The target is bacterioferritin, a bacterial iron-storage protein: MKITKKKLIEELNKDLEWEYAAAVQYVQHAAAISGPQYDSIQKELIIHSQEEMQHAVMLSEQIDFLGGVPTIDVEKRAISSTPREMLKQDLWGEDNAITRYKERIAQAEALQEYGLRRILEDILIQEEEHKRDIANALDSK

The starting binder is a nanobody, numbered sequentially along its chain: QVQLQESGGGLVQAGGSLRLSCAASGNISSSDPMGWYRQAPGKEREFVAAIFYGGLTNYADSVKGRFTISRDNAKNTVYLQMNSLKPEDTAVYYCASNLGTYWGQGTQVTVSS

This is the structural model for those sequences.
Amino acid sequence: MKITKKKLIEELNKDLEWEYAAAVQYVQHAAAISGPQYDSIQKELIIHSQEEMQHAVMLSEQIDFLGGVPTIDVEKRAISSTPREMLKQDLWGEDNAITRYKERIAQAEALQEYGLRRILEDILIQEEEHKRDIANALDSK
Amino acid sequence: QVQLQESGGGLVQAGGSLRLSCAASGNISSSDPMGWYRQAPGKEREFVAAIFYGGLTNYADSVKGRFTISRDNAKNTVYLQMNSLKPEDTAVYYCASNLGTYWGQGTQVTVSS
């Protein structure tokens, strides 16, 4: 695995695009999800959206520190029509995030970017918590 | 705009193999996640496999060790090699891009015992 600082910045910007998409999607799902069985997860989706925006701030600061320009682009998402499809879409998004951050952590380590690595690890922990929340809601019907 | 076209489905005996292909056209980046999902009659659509930027892959537990996802960026095509097929793998298999933002029309895979 050969990674340059320039390539790492490009990958972090792609991560940032996905964070913006996650934040926006969680807002939309929190507003649209309905049914008393979803009241608890609906409140968690609001918190998840806020945490994704926090991740966007953290990534933007790191990209700037590394000499890159933080993107303002947002990954496009489809709108789901049912609560279960919304939660499945959210679960797939968290799997994507977890996969991306594991690779990003390895890349940061390879370039001896230990401050970045720590920040990515903190983000990864929250994404795993998000995944657990969503998976529990899908199982608890 | 993105269009996805699956091919390679069909009827196969248990223990057999199939290779699915998904050709992407339009504005799709080699860094965009691509994946396979499946839906059996009367069941919810479920995740099968995904390939991410950098070549990282993820698989559903039910297919680990039997299915392999790969990507040919020059052909803008994603493949699913399915080995040791079981009747439980019978489903319509859908190619999807960007975590389900874009979908193909699906290809039928039927595994007979």
């Amino acid at each position: 695995m050969k990674i340059t600082k320039k390539k790492l910045i490009e990958e972090l910007n792609k991560d940032l695009e996905w964070e913006y998409a996650a934040a926006v999607q969680y807002v939309q799902h929190a507003a649209a999800i309905s049914g008393p069985q979803y009241d608890s997860i609906q409140k968690e989706l609001i918190i998840h959206s806020q945490e994704e925006m926090q991740h966007a701030v953290m990534l933007s600061e790191q990209i700037d520190f590394l000499g890159g320009v933080p993107t303002i682009d947002v990954e496009k998402r489809a709108i789901s029509s049912t609560p279960r499809e919304m939660l499945k879409q959210d679960l797939w998004g968290e799997d994507n995030a977890i996969t991306r951050y594991k690779e990003r952590i390895a890349q940061a380590e390879a370039l001896q970017e230990y401050g970045l690595r720590r920040i990515l690890e903190d983000i990864l922990i929250q994404e795993e918590e998000h995944k657990r929340d969503i998976a529990n809601a899908l199982d608890s019907k | 705009q993105v269009q996805l076209q699956e091919s390679g489905g069909g009827l196969v005996q248990a223990g057999g193999s199939l290779r699915l292909s998904c050709a992407a056209s339009g504005n799709i980046s080699s860094s965009d996640p691509m994946g396979w999902y499946r839906q059996a009659p009367g069941k919810e659509r479920e995740f099968v496999a995904a390939i991410f930027y950098g070549g990282l892959t993820n698989y559903a537990d039910s297919v680990k060790g039997r299915f392999t996802i790969s990507r040919d960026n020059a052909k803008n095509t994603v493949y699913l090699q399915m080995n040791s097929l079981k009747p439980e793998d019978t489903a319509v298999y859908y190619c999807a891009s960007n975590l389900g933002t874009y979908w193909g029309q699906g290809t039928q895979v039927t595994v007979s015992s």

The site is a helical face around the target's Trp18, Trp92 and Asn96, beside a loop running from Glu75 to Ala78. The binder reaches it with all three CDR loops and its framework. Every structure and outcome here is computed, not measured.

## Round 1: position 101

What happens if we change CDR3's threonine 101 to tryptophan? Binding is predicted to be weaker. Thr101 rests against the target's Lys76, where a bulky indole may not fit, but the variant yields no reliable structure to check.

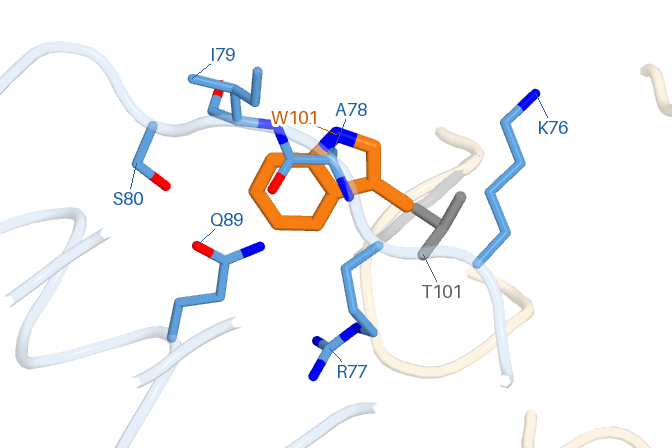
Threonine 101 to tryptophan, overlaid on the parent's pose near Lys76 and Arg77, with the old side chain gray, the new orange and target residues blue. Each close-up shows one of several predicted models, with close polar atoms joined by dashes; the text counts only contacts that most of the models share.

## Round 2: position 98

How about asparagine 98 to aspartate, also in CDR3? This variant is predicted to bind more weakly. Asn98 hydrogen-bonds to the target's Glu75, so an acid here plausibly trades attraction for repulsion, though its placement is uncertain.

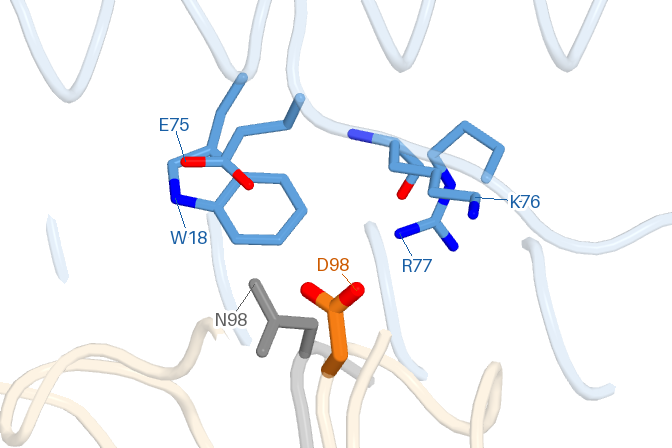
Asparagine 98 to aspartate, with the target's Trp18, Glu75, Lys76 and Arg77.

## Round 3: position 99

What does CDR3's leucine 99 to phenylalanine do? Predicted binding weakens. Leu99 nestles among the target's Trp18, Trp92 and Asn96, its backbone bonding to Arg77. The variant cannot be placed confidently; perhaps a rigid ring is too broad here.

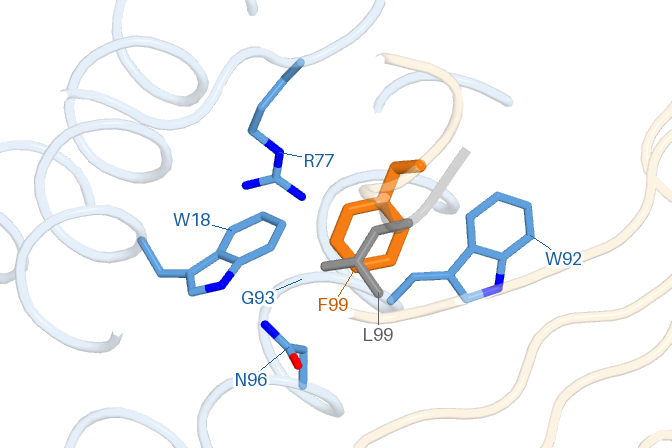
Leucine 99 to phenylalanine, among the target's Trp18, Arg77, Trp92 and Asn96.

## Round 4: position 102

And tyrosine 102 to glutamine, at the end of CDR3? The prediction is weaker binding. Tyr102 only grazes the target's Lys76, and the variant has no dependable pose, so contacts leave this unexplained.

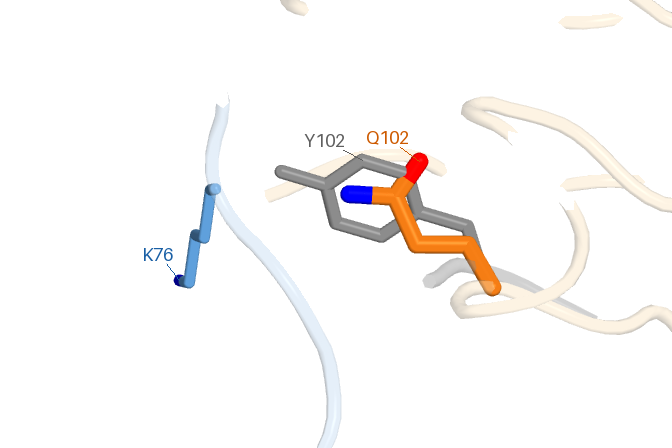
Tyrosine 102 to glutamine, overlaid on the parent's pose beside the target's Lys76.

## Round 5: position 56

In CDR2, what comes of leucine 56 to valine? The variant is predicted to bind more tightly and becomes the parent sequence. Leu56 touches the target's Thr99 and Glu103. Val56 keeps only Thr99, while the binder's Tyr53 gains a hydrogen bond to the target's Gln107. A shorter side chain may let the loop settle better.

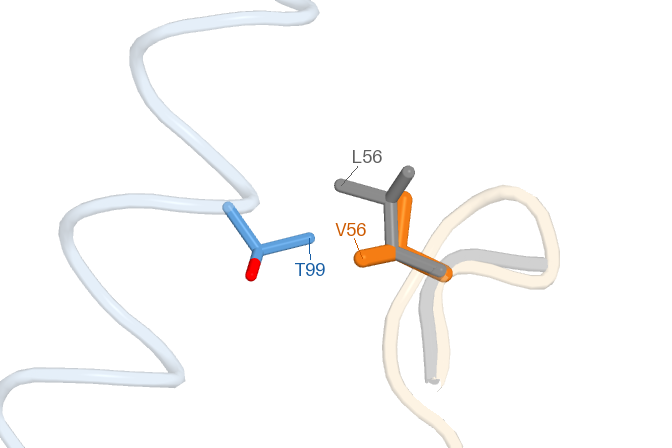
Leucine 56 to valine beside the target's Thr99, with the old binder overlaid on the new pose.

## Round 6: positions 53 and 98

What if we pair tyrosine 53 to isoleucine with asparagine 98 to glutamate? Together they are predicted to bind far more weakly. In the parent, Tyr53 lies against the target's Glu11, Arg100 and Glu103 and bonds to Gln107, while Asn98's backbone bonds to Arg77. No trustworthy pose emerges, and this round cannot apportion the blame.

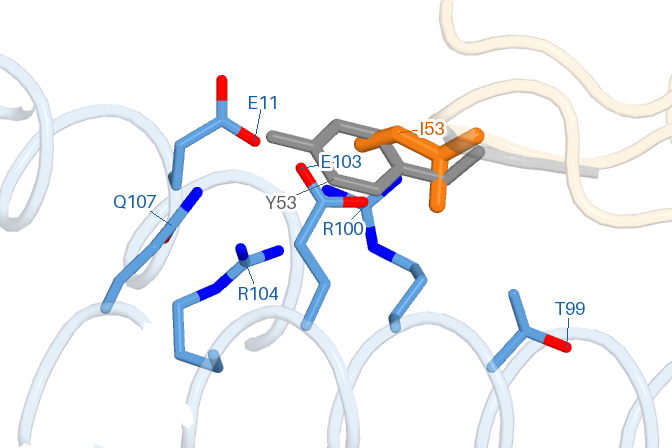
Tyrosine 53 to isoleucine, near the target's Glu11, Arg100, Glu103 and Gln107.

## Round 7: position 52

How does CDR2's phenylalanine 52 to leucine fare? It is predicted to bind more weakly. Both residues touch the target's Asp95, Asn96 and Thr99, and the binder's Ala50 even gains contact with Trp92. The contacts do not explain the loss, though a flat ring may cover this helix better.

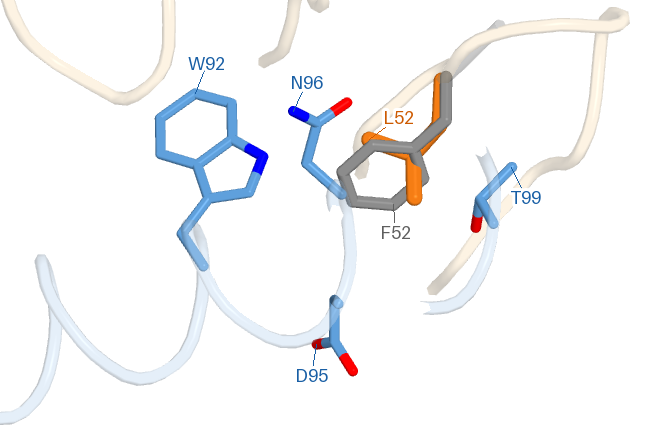
Phenylalanine 52 to leucine, against the target's Trp92, Asp95, Asn96 and Thr99.

## Round 8: position 98

What does asparagine 98 to glutamate do alone? Predicted binding is far weaker, so this edit could account for round 6 by itself. The parent's backbone bond to Arg77 cannot be confirmed without a credible pose. As with aspartate, repulsion from the target's Glu75 is a reasonable inference.

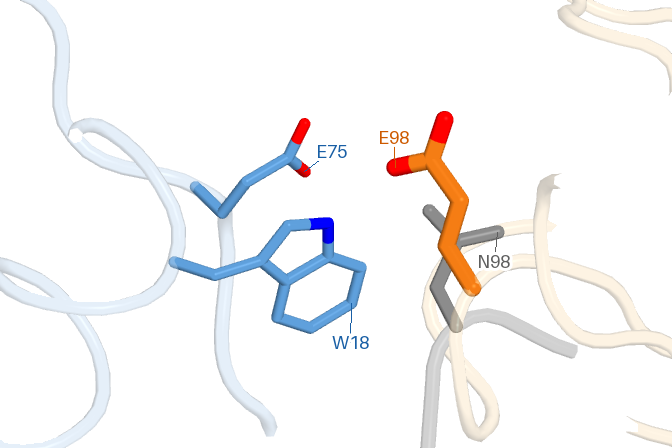
Asparagine 98 to glutamate, near the target's Trp18 and Glu75.

## Round 9: positions 52 and 99

Suppose we combine phenylalanine 52 to tyrosine with leucine 99 to glutamate? The pair is predicted to bind more tightly, and both edits enter the parent sequence.

Tyr52 keeps phenylalanine's contacts and also reaches the target's Trp92, with a hydrogen bond. Glu99, like leucine, lies against Trp18, Trp92 and Asn96. It adds contact with Gly93, hydrogen-bonds to Asn96, and meets Arg77 through a salt bridge instead of a backbone bond. The binder's Tyr53 loses touch with Arg100. Both edits plausibly add polar bonds while preserving packing, but neither can be credited separately.

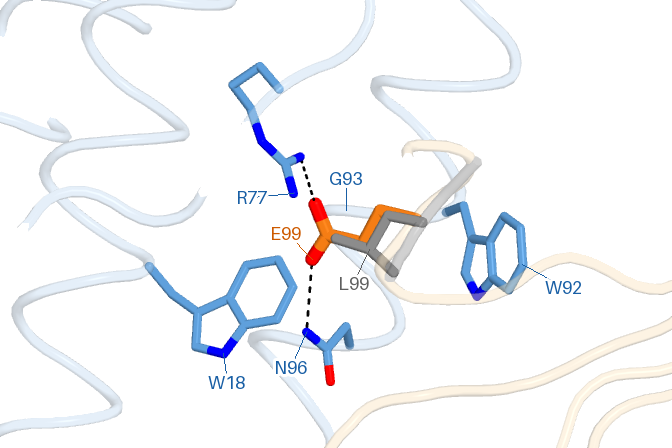
Leucine 99 to glutamate, among the target's Trp18, Arg77, Trp92, Gly93 and Asn96.

## Round 10: position 101

What follows from threonine 101 to glutamine? The variant is predicted to bind far more weakly. Thr101 now hydrogen-bonds to the target's Arg77 and the backbone of Lys76. Gln101 touches Lys76 and Ala78 but makes neither bond. Together with tryptophan, this suggests the loop needs a short polar partner.

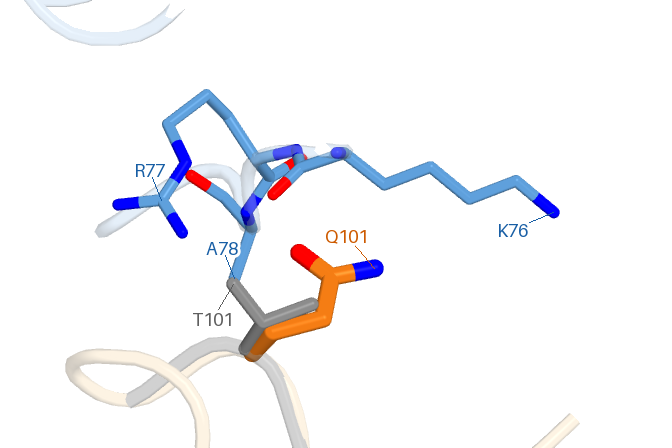
Threonine 101 to glutamine, beside the target's Lys76, Arg77 and Ala78.

## Round 11: position 52

What about tyrosine 52 to leucine? Weaker binding is predicted. Leucine keeps the target's Asp95 and Asn96 but gives up Thr99 and Trp92, hydrogen bond included. The binder's Tyr53 gains a bond to Glu11 and contact with Arg100, apparently too little to compensate. Leucine has now trailed both aromatic residues here.

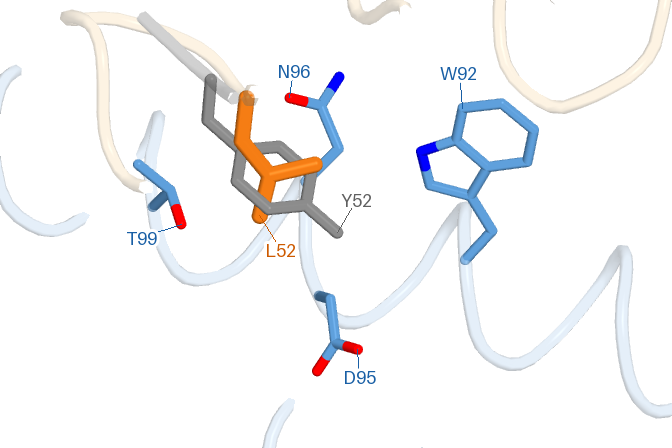
Tyrosine 52 to leucine, with the target's Trp92, Asp95, Asn96 and Thr99.

## Round 12: position 99

Where does glutamate 99 to phenylalanine lead? Binding is predicted to be far weaker, and the pose is uncertain. Phenylalanine cannot reproduce glutamate's salt bridge to the target's Arg77 or its side-chain bond to Asn96. Since it also trails leucine, shape probably matters alongside charge.

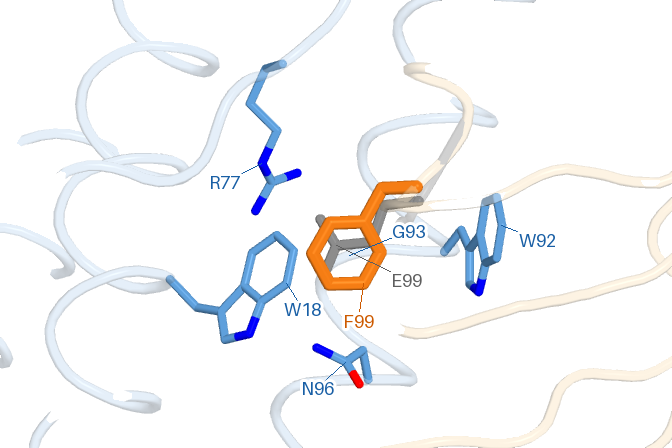
Glutamate 99 to phenylalanine, among the target's Trp18, Arg77, Trp92 and Asn96.

## Round 13: position 53

What do we expect from tyrosine 53 to lysine? This variant is predicted to bind more tightly and takes over as the parent sequence. Tyr53 leans on the target's Glu11 and Glu103 and bonds to Gln107. Lys53 gives up that bond but forms salt bridges with both glutamates, so complementary charge likely explains the gain.

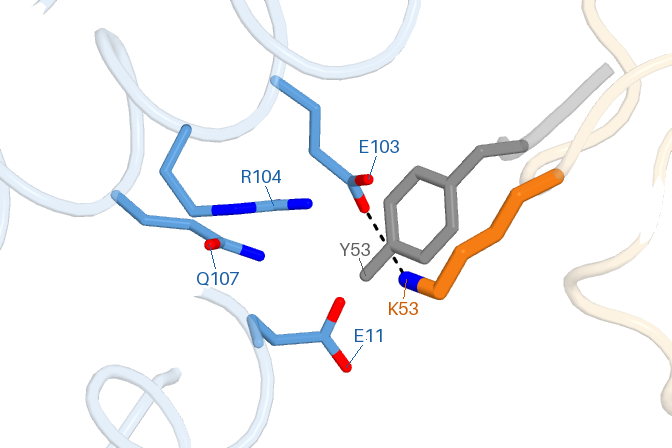
Tyrosine 53 to lysine, near the target's Glu11, Glu103 and Gln107.

## Round 14: position 56

What if we now change valine 56 to leucine? It is predicted to bind more weakly. Either residue touches the target's Thr99, so the contacts offer no explanation, but the preference for valine agrees with round 5.

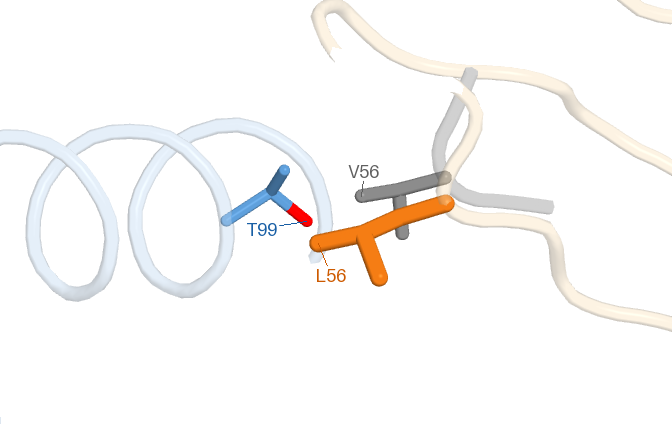
Valine 56 to leucine, beside the target's Thr99.

## Round 15: position 34

And methionine 34 to glutamate, in CDR1? The prediction is far weaker binding. Both residues merely brush the target's Trp92, yet the binder shifts and its Thr101 stops packing against Lys76. Position 34 usually points into a nanobody's core, where a charge could unsettle the loops.

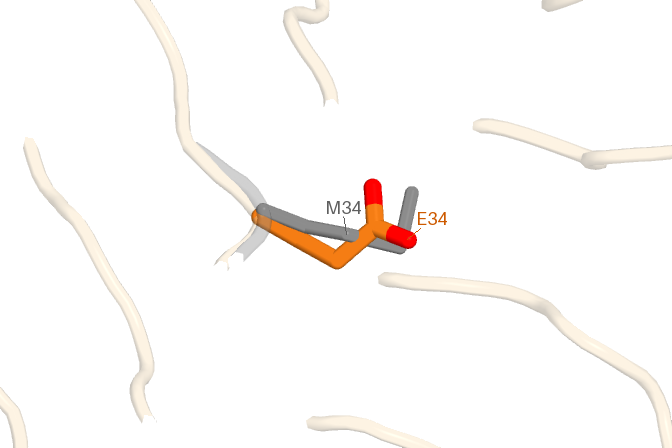
Methionine 34 to glutamate, with the old binder overlaid on the new pose and no target residue close enough to draw.

## What this target wants

The best design comes from round 13 and carries Tyr52, Lys53, Val56 and Glu99. It is predicted to bind far more tightly than the start, with a confidently modelled interface.

Its sequence is: QVQLQESGGGLVQAGGSLRLSCAASGNISSSDPMGWYRQAPGKEREFVAAIYKGGVTNYADSVKGRFTISRDNAKNTVYLQMNSLKPEDTAVYYCASNEGTYWGQGTQVTVSS

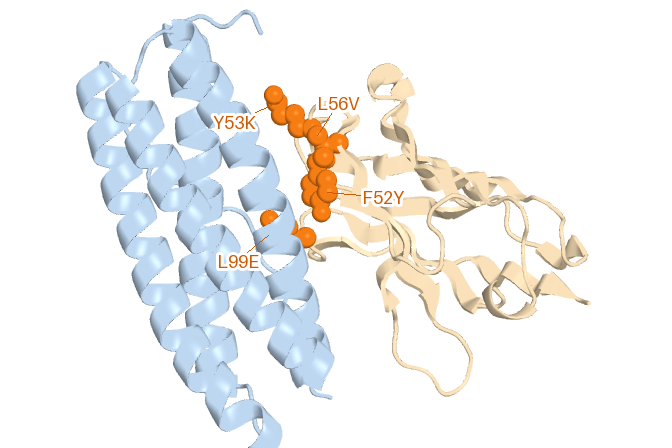
The final complex, with the target pale blue, the binder pale orange and the changed side chains as orange spheres.

The predictions favor a binder that surrounds the target's Trp92, here with Pro33, Tyr37, Ala50, Tyr52, Ala96 and Glu99. Position 52 prefers an aromatic ring, and tyrosine offers a hydrogen bond too. Position 99 suits a flexible acid that lies along the tryptophans and reaches Arg77 and Asn96, although its advantage over leucine is seen only alongside Tyr52.

Around that center, they favor a positive charge at 53 between the target's Glu11 and Glu103, a compact valine at 56, and a small hydroxyl-bearing residue at 101 against the Lys76 backbone. The binder's Glu44, never varied, forms salt bridges with the target's Arg84 and Lys88.

They disfavor acids at 34 and 98, phenylalanine at 99, leucine at 52 or 56, larger side chains at 101, and glutamine at 102.